A phenylalanine on a strand near the C-terminus marked one edge of the binding site on the heme-degrading monooxygenase HmoA from Variovorax. The rest of the site consisted largely of loops and the beginning of a helix.

The target sequence was: MIKHIVMWKLRGETPEQRRQNAGQLAESFHSLRGRIPGLLHLEIGIDTSGVDYACDVVLYSEFASQADLEAYASHPEHLRVKREVGNLRIARHQVDYFTTRLAA

The starting design, a helical minibinder of 80 residues, was: NAAAAREAREEMLPPNEEQLEEMQRLVRRIDDLYERGDAAGARMYIMMLLRAGGLAPNQRRTLRGIRRDIMMQEMAAAMQ

A model of the two together, with the target as the first chain:
């Protein structure tokens, strides 16, 4: 299983505008559930910390394999979502890793 | 060729709810084998699923990808 975790800073002059933009982004990404082969879990989290180094939103996703994650990048449904949210995102940070689901 | 192109298109089709739930169950079982240190058993289980038939094209593609990932992890570990 591959964890695909992406954090964005969002466009918006006020915290409220950034929260509205995060909600819009969340709706678009949630529409991918059940439409992407190998996408096993998808979650959007909105930052509640408010610290100046925080991003505004996180995409947490799980893919069955690296190949599924790579196919997702060019999948028509993902490309649609990228168009819907395109200019809302002004900074991107990402970690992908192979992990097991069991902690010690 | 036309058969390969058709299969590639079918592998991109959205999973239905039943297919997704089945893949979640299969992935949990494969991960459990791998977590216990039985990487060969995990790969063998995937091979058995692929040979048995009855899985959709998108599910077969996913299983092949998981097997490749396990092989890559094991090869990296062996080079340590």
């Amino acid at each position: 299983m591959i964890k695909h975790i992406v954090m964005w800073k969002l466009r918006g002059e006020t915290p409220e505008q950034r929260r509205q933009n995060a909600g819009q982004l969340a709706e678009s990404f949630h529409s991918l559930r059940g439409r992407i082969p190998g996408l096993l879990h998808l979650e959007i989290g909105i930052d509640t910390s408010g610290v100046d180094y925080a991003c505004d939103v996180v995409l947490y996703s799980e893919f069955a394999s690296q190949a599924d994650l790579e196919a997702y990048a060019s999948h028509p449904e993902h490309l649609r979502v990228k168009r819907e949210v395109g200019n809302l995102r002004i900074a991107r940070h990402q970690v992908d890793y192979f992990t097991t689901r069991l902690a010690a | 060729n036309a058969a390969a192109a058709r299969e590639a298109r079918e592998e991109m089709l959205p999973p239905n709810e039943e297919q997704l739930e089945e893949m979640q169950r299969l992935v949990r079982r494969i991960d459990d084998l791998y977590e216990r240190g039985d990487a060969a058993g995990a790969r063998m289980y995937i091979m058995m699923l692929l040979r048995a038939g009855g899985l959709a094209p998108n599910q077969r593609r996913t299983l092949r990808g998981i097997r490749r990932d396990i092989m890559m992890q094991e090869m990296a570990a062996a080079m340590q």

All structures were computed, and so was every verdict on whether a mutation strengthened binding, weakened it or left it alone; nothing was measured.

In the starting model, the binder's second helix lay against the target's Leu40, Phe98 and the loop from Thr100 to Leu102. Its fourth helix ran from the target's Pro37 past Asp68, Ala64, Ser65 and Gln66 to Phe98. Each variant was made from the best design so far and compared with it.

D32Y, in the second helix, was predicted to be harmless but brought no gain, and was not kept. The aspartate had only grazed the target's Arg101, and the tyrosine found no lasting partner. The binder's Pro15 also lost contact with target residues Arg35, Ile36 and Pro37, at no evident cost.

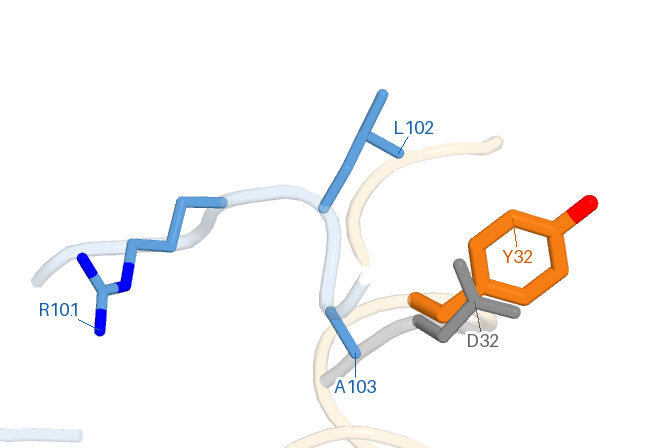
D32Y is shown near Arg101, Leu102 and Ala103, with the old side chain in gray, the new one in orange and target residues in blue. The close-ups each come from a single predicted structure, whose polar contacts are dashed; the text follows the consensus of the predictions, so the two can differ.

D69Y, in the fourth helix, was predicted to be very harmful. The binder's Asp69 had rested against the target's Ser65 and hydrogen-bonded to the backbone of Gln66, whereas the tyrosine variant could not be placed reliably. Gln66 lies at the start of a helix, where exposed backbone amides commonly welcome a short carboxylate, so a bulky ring was probably a poor substitute.

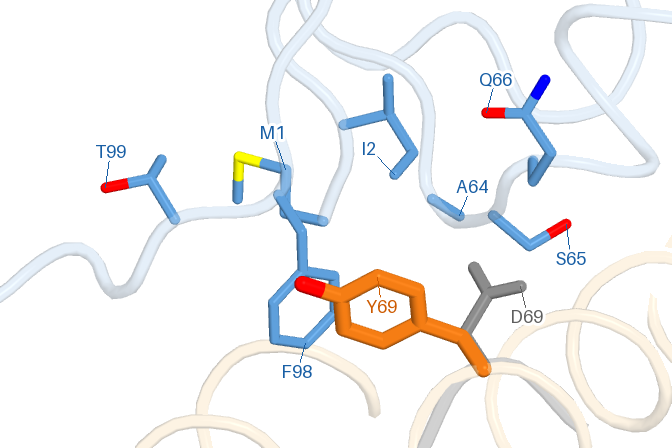
D69Y is laid onto the earlier design's pose, near the target's Ala64, Ser65, Gln66 and Phe98.

Together, D32H, N58M and T62R were predicted to do great harm. In the fourth helix, Asn58 had touched the target's Pro37 and Thr62 had hydrogen-bonded to its Asp68, while the binder's Asp32 was peripheral. No dependable binding arrangement remained. Arginine may have been too long for the space beside Asp68 despite its complementary charge, but its effect was not isolated.

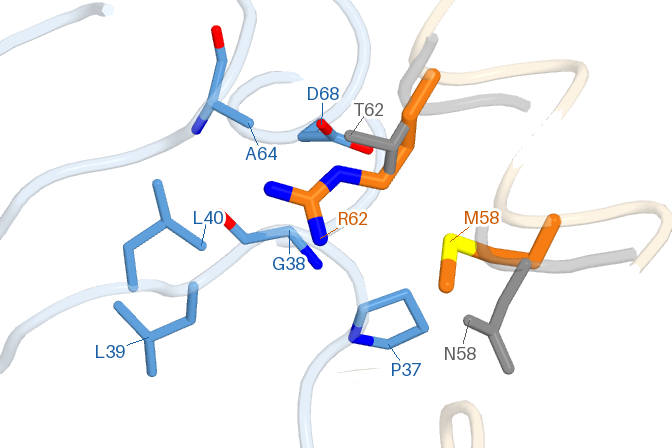
T62R and N58M are laid onto the earlier design's pose, near the target's Pro37, Gly38 and Asp68.

The combination of R28Q, D69T and Q73L was also predicted to be very harmful. It replaced side chains that had met the target at Arg101, at Ser65 and Gln66, and at Phe98, respectively, and left the binder's position uncertain. Loss of the Asp69 carboxylate was one plausible cause among several.

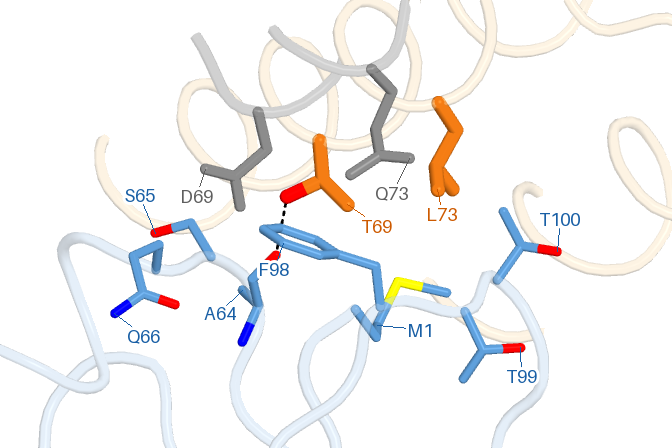
D69T and Q73L are shown with the target's Ser65, Gln66 and Phe98.

For Y34F, in the second helix, the prediction was neutral, and the starting design stayed in place. Phenylalanine lay against the target's Phe98 and Thr100 just as tyrosine had, suggesting that the hydroxyl contributed little.

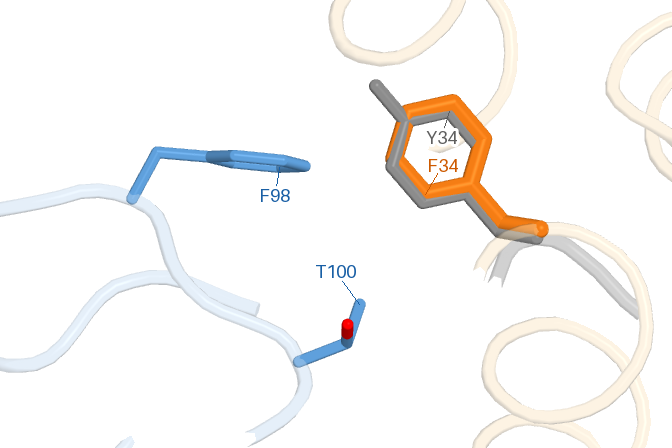
Y34F is shown beside the target's Phe98 and Thr100.

Y34Q, at the same position, was predicted to be helpful and was carried forward. Glutamine gave up the ring's contacts with the target's Phe98 and Thr100 and formed no steady ones of its own. Elsewhere, the binder's Asp69 gained contact with Phe98, while its Met12 lost packing against target His75 and its Pro15 against target Gly34 and Arg35. Removing the ring may have let the fourth helix settle better, although the contacts alone did not explain the gain.

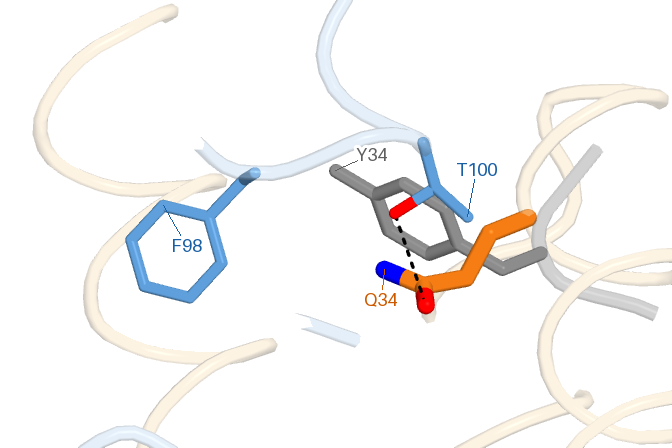
Y34Q is shown beside the target's Phe98 and Thr100.

Changing the second helix with L20V, Q24K and V27L was predicted to be harmless, without enough benefit to be kept. All three original residues had touched the target's Leu40, and Gln24 had hydrogen-bonded to its backbone. Afterwards only Leu27 did so, as Val20 had no steady partner and Lys24 merely brushed the target's Leu102. A backbone hydrogen bond from binder Met12 to target His75, and contact between binder Asn58 and target Pro37, may have compensated.

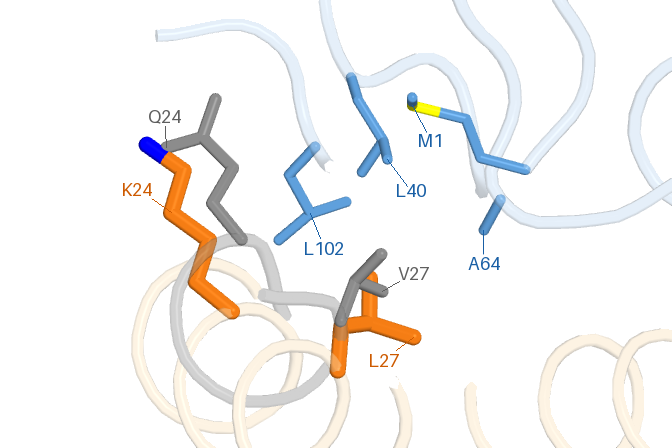
V27L and Q24K are shown with the target's Met1, Leu40, Ala64 and Leu102.

D69E was predicted to be severely harmful. The aspartate had fitted against the target's Ser65 and Phe98 while bonding to the Gln66 backbone, and with glutamate no reliable complex emerged. Since the charge was unchanged, the extra methylene was the likely difficulty.

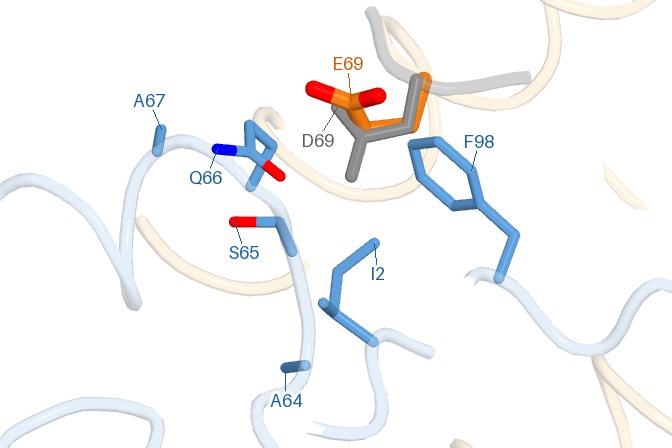
D69E is shown among the target's Ser65, Gln66, Ala67 and Phe98.

In the second helix, D31Y was predicted to be harmful. Asp31, salt-bridged to the target's Arg101 in the starting model, by now only skimmed its Met1. Tyrosine hydrogen-bonded to the backbones of target Met1 and Ala64 and pressed against Met1, Thr100 and Leu102. The binder's Val27 and Glu35 also gained contacts, with Leu102 and Thr100 respectively. This fuller interface did not account for the poorer result.

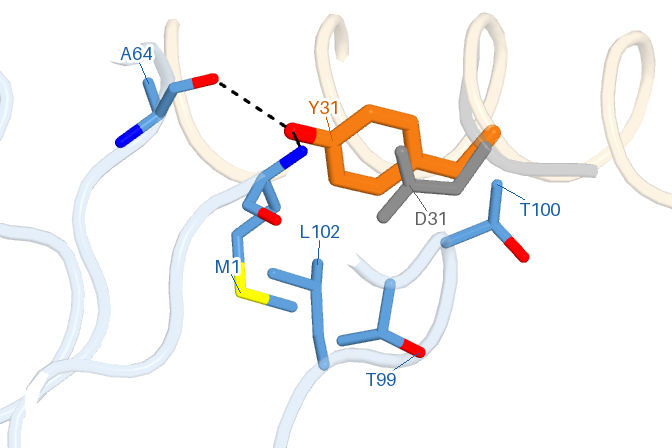
D31Y is shown with the target's Met1, Ala64, Thr100 and Leu102.

L13Q, in the loop after the first helix, was predicted to make no real difference and was not retained. Leucine and glutamine alike scarcely reached the target's Pro37, which probably explained why polarity mattered so little here.

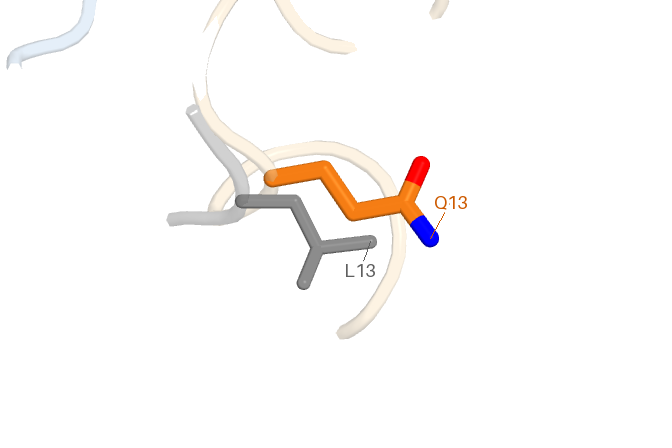
L13Q is shown with no target residue close enough to be drawn.

Severe harm was predicted for D69F. Phenylalanine could not reproduce the aspartate's hydrogen bond to the target's Gln66 backbone, and the binder had no well-defined placement. The nearby ring of target Phe98 apparently did not make this a good home for an aromatic side chain.

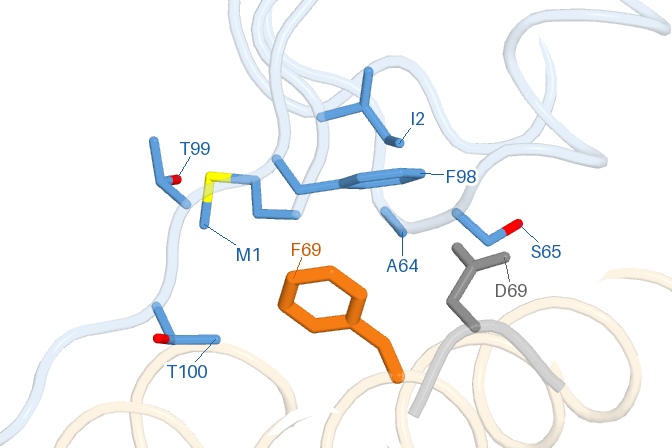
D69F is shown near the target's Ala64, Ser65 and Phe98.

A variant carrying L49T, D69E and Q73M was likewise predicted to be very harmful. Leu49, in the third helix, had made no steady target contact, whereas Asp69 and Gln73 had both touched the target's Phe98. The new complex could not be modelled with confidence. D69E alone had done comparable damage, so little could be concluded about its companions.

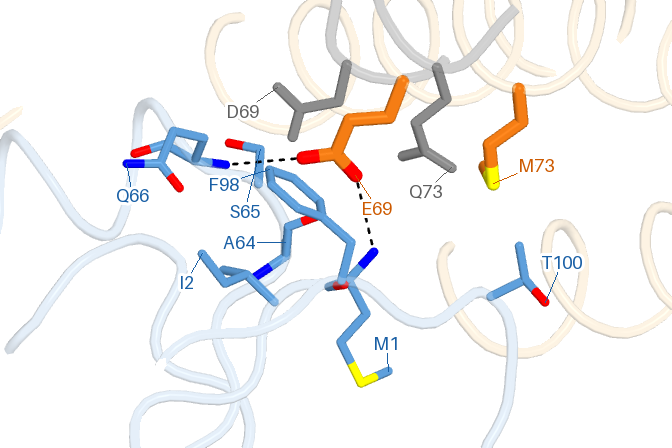
D69E and Q73M are shown with the target's Ser65, Gln66 and Phe98.

With E11A, D69E and Q73F, the prediction was again one of great harm. Glu11, in the first helix, had only brushed the target's Pro37, while the other two mutations altered the patch facing its Gln66 and Phe98. The binder's placement was again uncertain, so phenylalanine at position 73, like methionine, failed to rescue a design carrying Glu69.

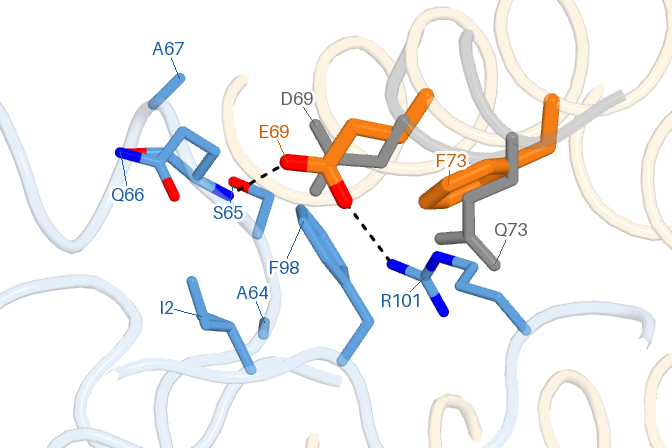
D69E and Q73F are shown with the target's Ser65, Gln66, Phe98 and Arg101.

T62S, in the fourth helix, was predicted to be very helpful, and it joined Y34Q in the best design so far. Serine kept the hydrogen bond that threonine had made to the target's Asp68, so the contacts offered no direct explanation. Losing the methyl group may have eased crowding or let the hydroxyl take a better angle.

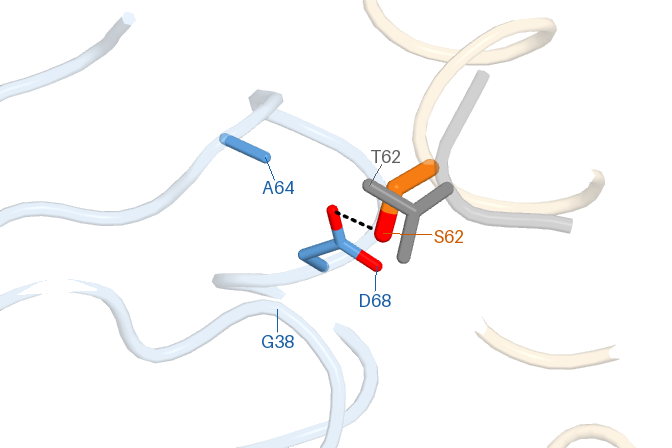
T62S is shown with the target's Gly38, Ala64 and Asp68.

On this new background, D69E was still predicted to be very harmful. This time the complex could be modelled: glutamate kept the hydrogen bond to the target's Gln66 backbone and touched Ser65, Gln66 and Phe98, but the binder's Gln73 lost its contact with Phe98. The longer side chain may have made the same bond only by displacing its own helix.

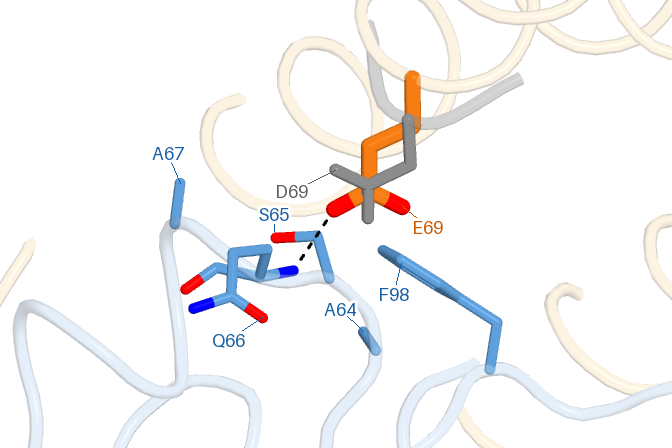
D69E is shown beside the target's Ala64, Ser65, Gln66, Ala67 and Phe98.

D31Y, repeated in the presence of Ser62, was predicted to be strongly harmful. Asp31 now had its own hydrogen bond to the backbone of the target's Met1. Tyrosine again bonded to the target backbone at Met1 and Ala64, and it lay against Met1 and Thr100. Replacing a better-engaged aspartate might explain why the penalty was larger than before.

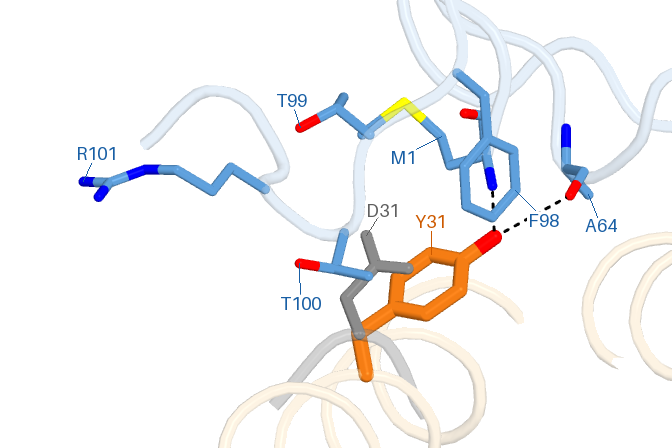
D31Y is shown with the target's Met1, Ala64, Thr99 and Thr100.

D31W, Q34E and D69S were jointly predicted to be very harmful. Both aspartates that had bonded to the target backbone, at Met1 and Gln66, were removed, and a charge was added at binder position 34, which had lacked a steady partner. No trustworthy arrangement resulted. Either aspartate's loss could have contributed, but the effects could not be separated.

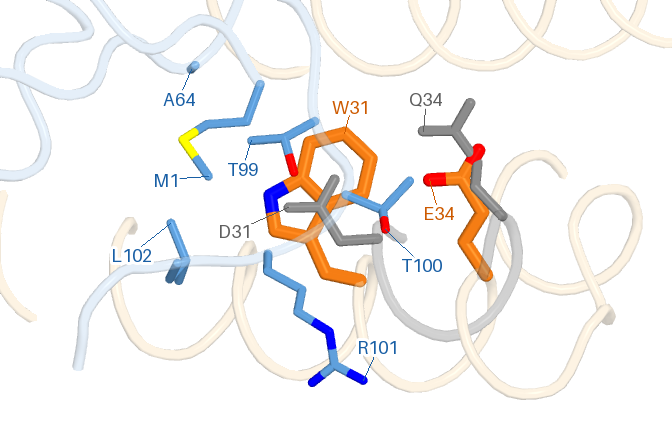
D31W and Q34E are shown near the target's Met1, Thr99, Thr100 and Arg101.

The set A2E, E11A and I66Y was predicted to be helpful and was kept. In the first helix, position 2 still had no steady target contact and position 11 still only grazed the target's Pro37. In the fourth, Ile66 had rested on the target's Ala64, whereas Tyr66 lay against its Met1 and hydrogen-bonded to that residue's backbone. The binder's Asp31 gained a hydrogen bond to target Thr99, and its Glu35 traded contact with Arg101 for contact with Thr99 and a backbone-to-backbone bond with Leu102. Tyrosine's reach and polar tip offered a plausible explanation, but no variant tested it alone.

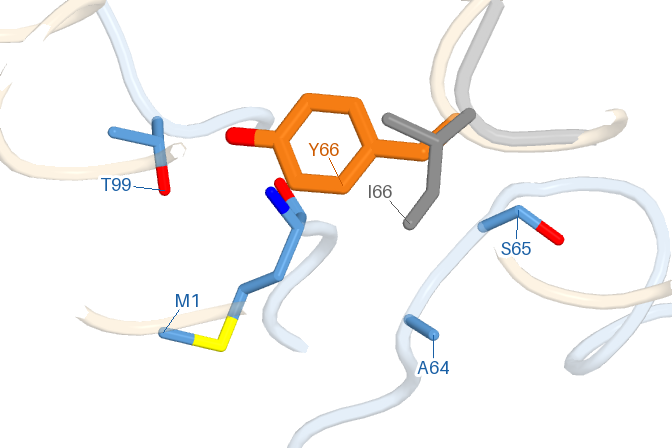
I66Y is shown with the target's Met1, Ala64, Ser65 and Thr99.

The best design overall thus carried A2E, E11A, Y34Q, T62S and I66Y. It was predicted to bind far better than the starting design, and its interface was modelled with confidence.

Its sequence was: NEAAAREAREAMLPPNEEQLEEMQRLVRRIDDLQERGDAAGARMYIMMLLRAGGLAPNQRRSLRGYRRDIMMQEMAAAMQ

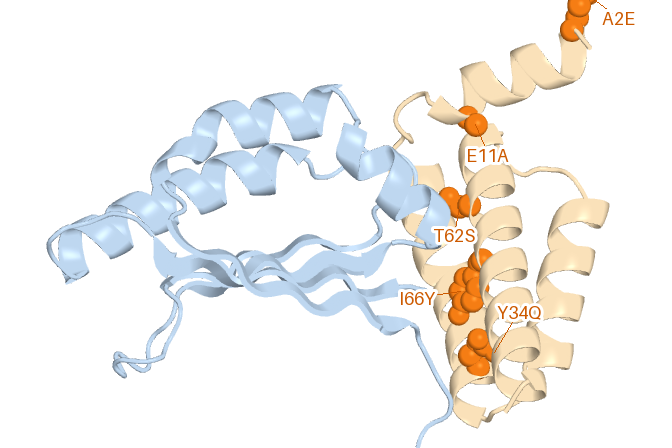
The whole final complex is shown with the target in pale blue, the binder in pale orange and the side chains that differ from the start as orange spheres.

For this target, the predictions favored short polar side chains placed precisely along the binder's fourth helix. Position 69 called for aspartate, bonded to the target's Gln66 backbone beside Ser65 and Phe98, and position 62 did best with serine facing the target's Asp68. The binder's Arg61 added a salt bridge to Asp68, its Gln73 touched Phe98 and its Tyr66 engaged Met1, although none was tested singly. On the second helix, the predictions preferred aspartate to tyrosine at position 31 and glutamine to an aromatic ring at 34. Binder positions 20, 24 and 27 covered the target's Leu40 and tolerated a joint change that left an aliphatic side chain against it. The choices to avoid were a longer or aromatic side chain at position 69 and a bulky ring at 31, even where the model showed it making additional contacts.